Nanobody variants against a stress-response A/B barrel protein

The target is a stress-response A/B barrel domain-containing protein from Actinomycetota, possibly one domain of a longer chain. Its binding site is almost entirely helical and mixes nonpolar side chains with charged ones.

Target sequence: MLNHVVLMKFSDPGDAPVARDLLEGLKDRIGQIRELTVGLDTTGSALSYDLCLVTVHESADDLRGYQDHPAHLEVAGWIRPRLAARAVVDHES

Starting nanobody sequence: QVQLVESGGGLVQAGGSLRLSCAASGRTSGIYTMGWFRRAPGKEREFVATILLESGITFYTDSVKGRFTISRDHAKNTVSLQMNSLRPEDTAVYYCAAYAYYHDSSGGEWTDYWGQGTRVTVSA

All structures and binding outcomes here are computed, and none is measured. Numbering is sequential along each chain and follows no antibody scheme. Each design edits the parent, meaning the best nanobody so far.

Binder S55, in CDR2, hydrogen-bonds to target E74 through both backbone and side chain. What does S55D do? It is predicted to be severely damaging. Those bonds vanish and the pose shifts, probably because the new carboxylate lies near the like charge of E74.

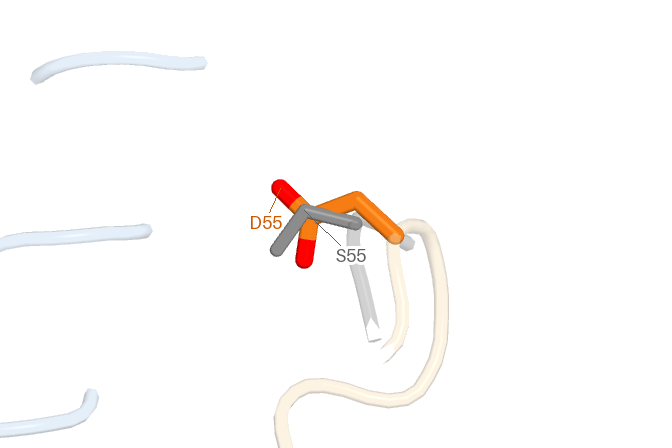
S55D, with the old binder laid onto the new pose; close-ups show old side chains in gray, new ones in orange and target residues, where drawn, in blue. Dashes in these pictures mark polar contacts in a single prediction; the discussion ignores those that don't recur across predictions.

Binder E54 rests against target P70 and E74, and its backbone bonds to E74. How does E54F fare? This design is predicted to bind more tightly and becomes the parent. The ring keeps those contacts and adds target H69 and A71, though binder I57 leaves target L22. Covering nonpolar surface and removing a negative charge beside E74 may both help.

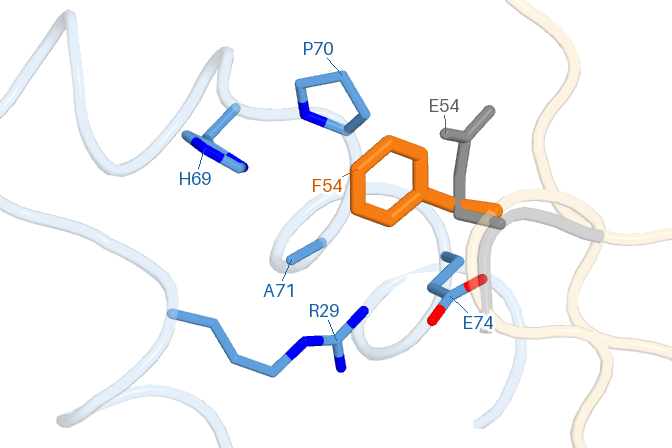
E54F with target R29, H69, P70, A71 and E74.

Binder T50 touches target W78. What happens when T50S removes its methyl group? Binding is predicted to weaken. Serine makes no steady target contact, and binder T33 and Y99 also lose contacts, although I57 regains target L22. The methyl probably helps seat this face of the nanobody.

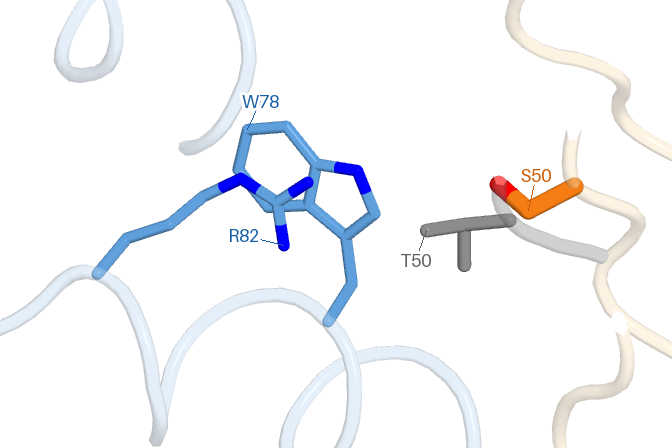
T50S with target W78 and R82.

Binder F54 covers target H69, P70, A71 and E74. What comes of the nonaromatic replacement F54L? It is predicted to be tolerated, with no real change, so the parent keeps F54. Leucine retains all but H69, suggesting that nonpolar bulk matters more here than a ring.

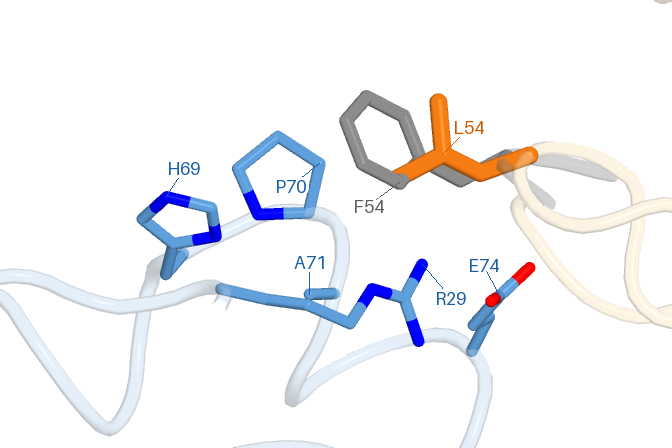
F54L with target R29, H69, P70, A71 and E74.

In CDR3, binder Y99 lies against target G77 and P81. What follows from Y99Q? The edit is predicted to be advantageous and is carried forward. Glutamine keeps both contacts and hydrogen-bonds to the G77 backbone, while binder T33, T50 and H103 give up interactions. A slimmer side chain with an amide may suit the backbone that glycine leaves exposed.

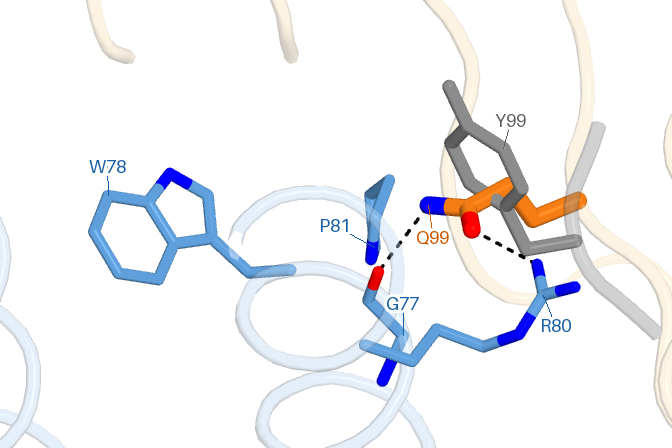
Y99Q with target G77, W78, R80 and P81.

Binder W110 spans target L73, A76, G77 and R80. How does W110I compare? The design is predicted to bind far more weakly. Isoleucine reaches only R80, and contacts in CDR1 and CDR2 are disturbed. It is hydrophobic too, but apparently too small to cover the helix as the broad indole does.

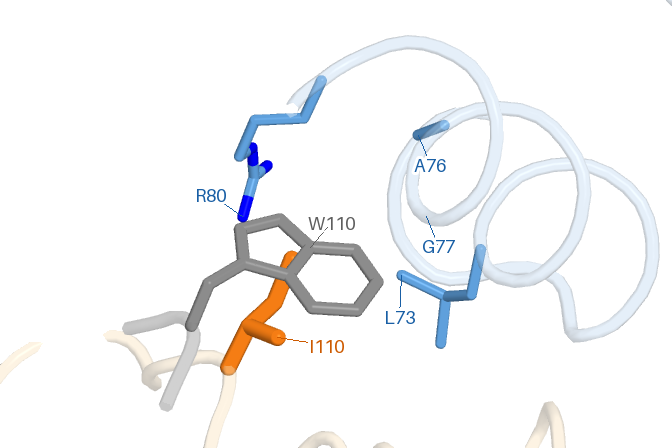
W110I with target L73, A76, G77 and R80.

Binder L52 nestles against target E74 and W78. What should we expect from the isomer swap L52I? It is predicted to be severely damaging. No reliable pose emerges, so contacts cannot explain the result. Branching closer to the backbone might distort the loop that holds E74.

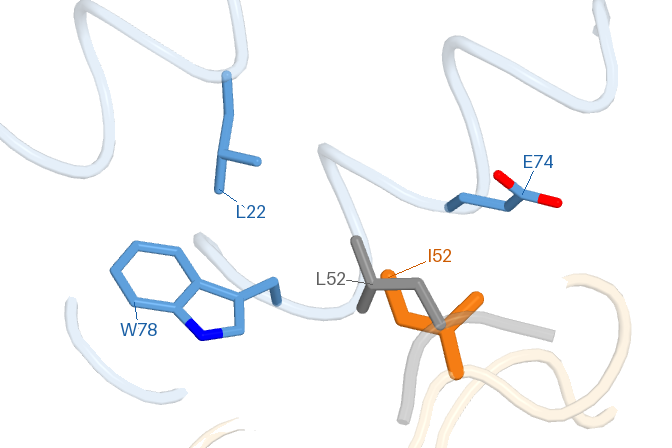
L52I with target L22, E74 and W78.

Binder S55 still hydrogen-bonds to target E74. How does S55D behave in a parent carrying F54 and Q99? Predicted binding is again weaker, though less drastically. Aspartate keeps the backbone bond and forms a salt bridge with target R29, while binder Q99 loses its bond to target G77. Repulsion from E74 plausibly outweighs the new charge pair.

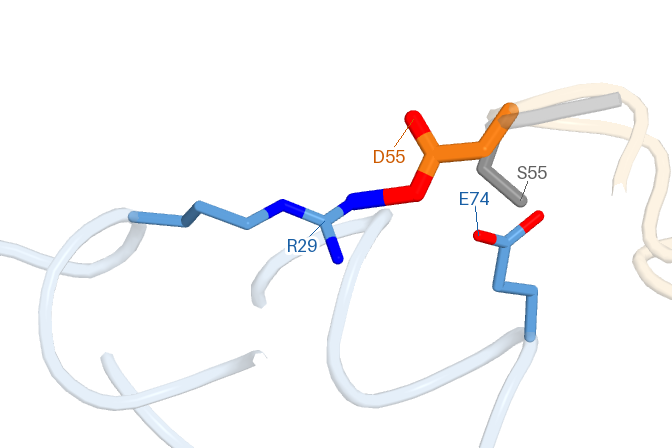
S55D with target R29 and E74.

Binder L53 bonds to target E74 through its backbone. What does an acid do here, in L53E? It is predicted to be tolerated, without gain, and the parent stays. The bond persists, and the side chain probably points away from the target's carboxylate.

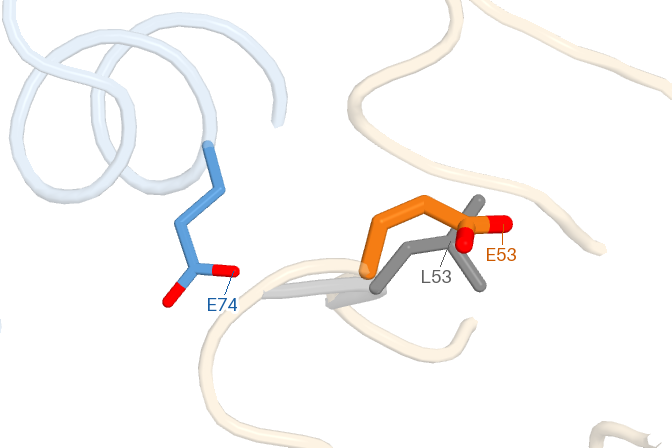
L53E with target E74.

Binder S55 offers its hydroxyl and backbone to target E74. What if S55K puts a positive charge there? The design is predicted to bind far more weakly. Lysine keeps the backbone bond and lies against target R29 and E74, but loses the side-chain bond and forms no salt bridge. With both charges disfavored, this spot near an acid and a base seems to need a small, neutral donor.

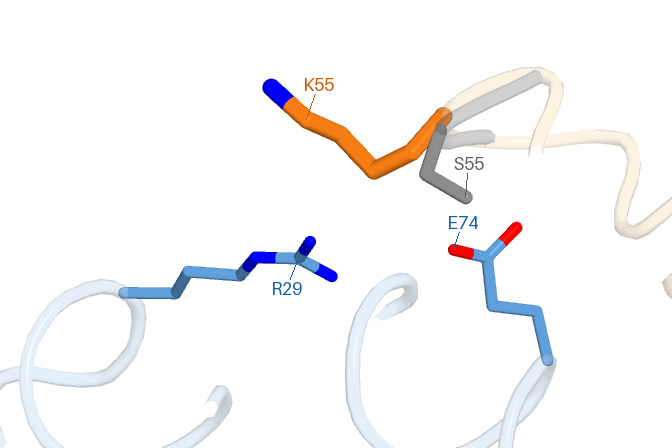
S55K with target R29 and E74.

In CDR1, binder Y32 meets target P70, L73 and E74. Where does Y32K lead? It is predicted to be damaging. Lysine keeps L73 and E74 but loses P70, and binder Q99 loses its bond to target G77. A flexible, charged chain probably covers this patch less well than a ring.

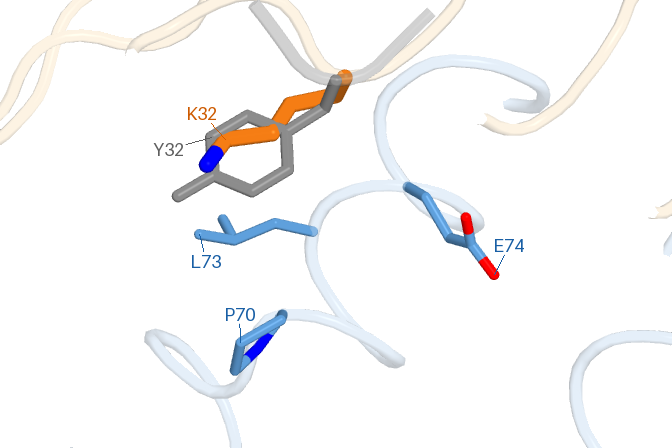
Y32K with target P70, L73 and E74.

Binder Q99 touches target G77 and P81 and bonds to the G77 backbone. What about the similarly shaped Q99E? Weaker binding is predicted. Only the P81 contact remains. Glutamate cannot donate a hydrogen bond to a backbone carbonyl, and its charge is likely costly to bury.

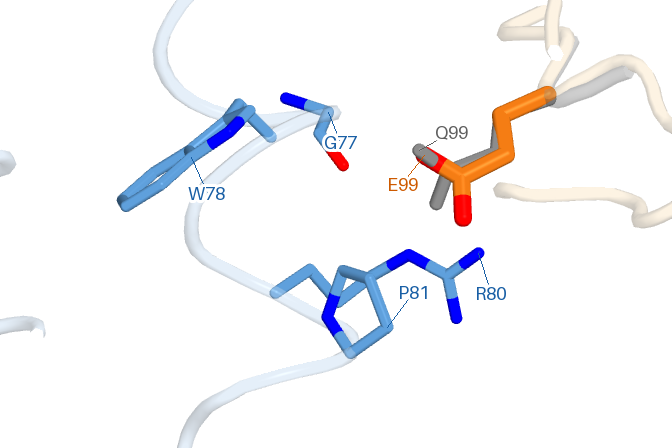
Q99E with target G77, W78, R80 and P81.

Binder L53 engages target E74 by backbone alone. How does the basic replacement L53R fare? It is predicted to be damaging. The bond survives, but binder F54 loses target A71. Since glutamate is tolerated here, arginine's length or positive charge may be unsettling the loop.

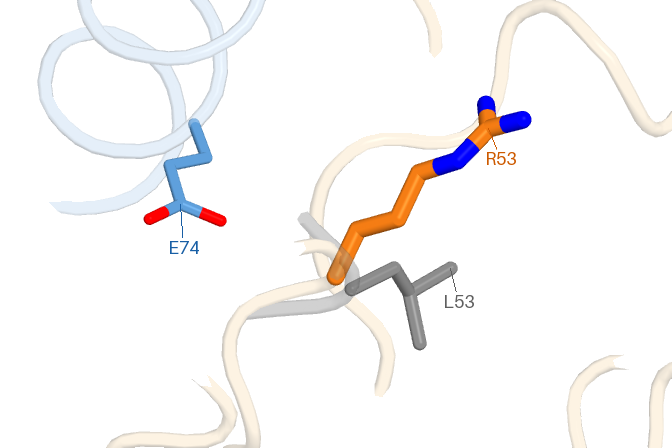
L53R with target E74.

Binder Y32 lies over target P70, L73 and E74. What happens when Y32F removes its hydroxyl? Predicted binding is about the same, and the parent keeps tyrosine. Phenylalanine makes the same contacts, suggesting that the ring does the work.

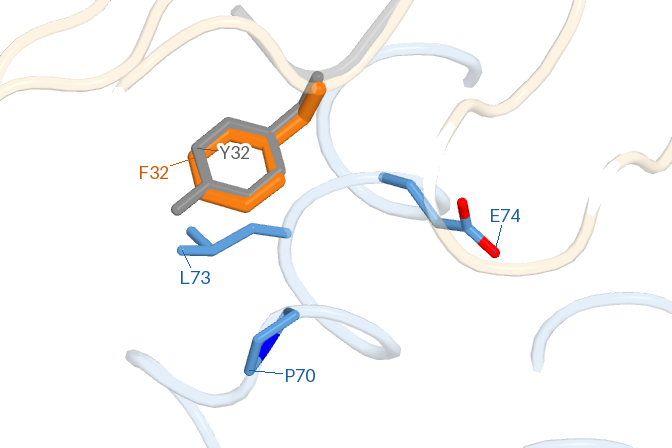
Y32F with target P70, L73 and E74.

Binder F59 sits on the hydrophobic patch of target V18, L22 and W78. What does F59I bring? This design is predicted to bind more tightly and becomes the parent. Isoleucine keeps L22 and W78 but gives up V18. Binder T50 replaces L52 against target W78, and binder Q99 loses its bond to target G77, so that bond appears dispensable. The smaller side chain may let the surfaces settle better, though the contacts do not clearly explain the gain.

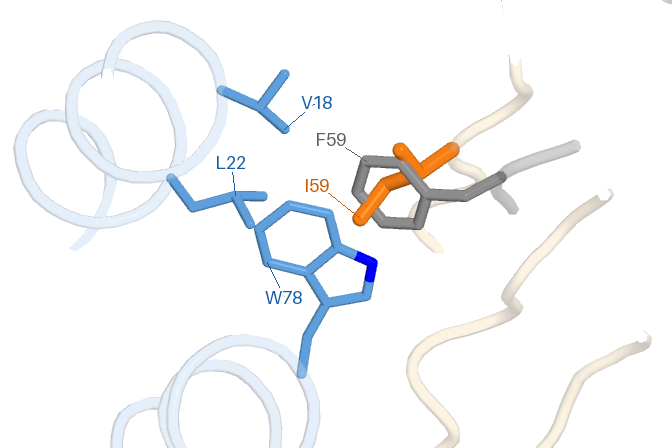
F59I with target V18, L22 and W78.

Binder I57 only grazes target L22, R29 and E74. What does the longer side chain of I57R do? It is predicted to be tolerated, with no advantage, and is not kept. Arginine leans on L22 without forming a salt bridge, consistent with a permissive position at the rim.

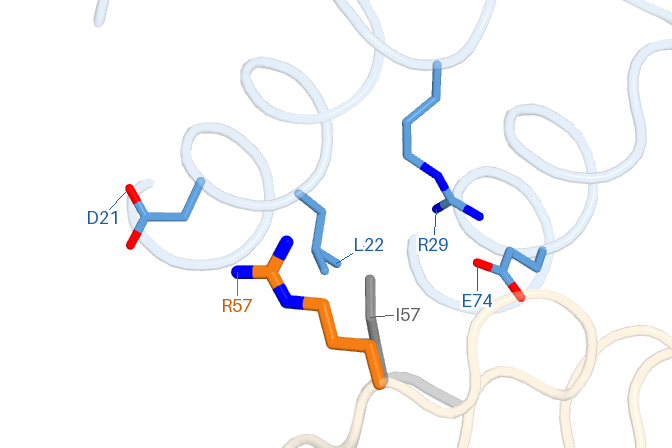
I57R with target D21, L22, R29 and E74.

Binder H103 brushes target D68. How does H103N compare? Predicted binding is essentially unchanged, and histidine stays. Asparagine makes equally faint contact, so neither probably contributes much.

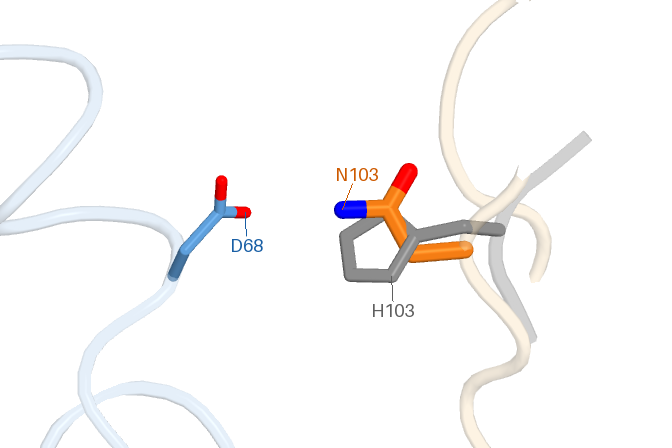
H103N with target D68.

Binder Y101 rests on target L73. What comes of the smaller ring in Y101H? The edit is predicted to be tolerated, level with the parent, which keeps tyrosine. Histidine still reaches L73, so a smaller ring seems sufficient.

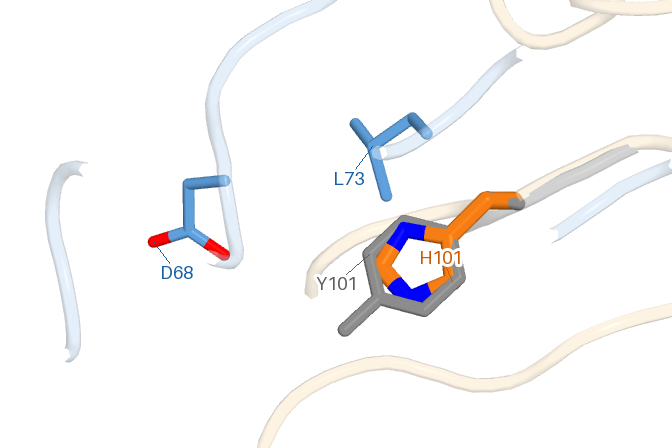
Y101H with target D68 and L73.

The best design overall carries E54F, Y99Q and F59I. It is predicted to bind far more tightly than the starting nanobody, and its interface is modelled with confidence.

Final sequence: QVQLVESGGGLVQAGGSLRLSCAASGRTSGIYTMGWFRRAPGKEREFVATILLFSGITIYTDSVKGRFTISRDHAKNTVSLQMNSLRPEDTAVYYCAAQAYYHDSSGGEWTDYWGQGTRVTVSA

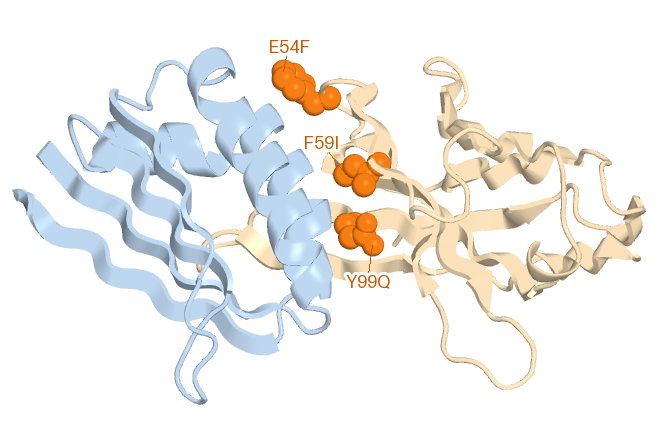
The final complex, with the target pale blue, the binder pale orange and the side chains that differ from the start as orange spheres.

What, then, does this target want? The predictions favor a CDR2 loop that holds target E74 through the backbone of binder positions 53 to 55, with serine at 55, leucine at 52 and a sizable nonpolar residue at 54. Along the helix from target P70 to P81, they favor an aromatic ring at binder 32, tryptophan at 110 and neutral glutamine at 99, with binder D112 forming a salt bridge to target R80. Around target L22 and W78, they favor isoleucine at binder 59 and threonine at 50.

Binder positions 57, 101 and 103 accept the replacements tried. The predictions argue against either charge at 55, an acid at 99, lysine at 32, arginine at 53, isoleucine at 52, and trimming the side chain at 50 or 110. Target E74 appears best served by well-placed neutral donors, since no positive charge added nearby improves predicted binding.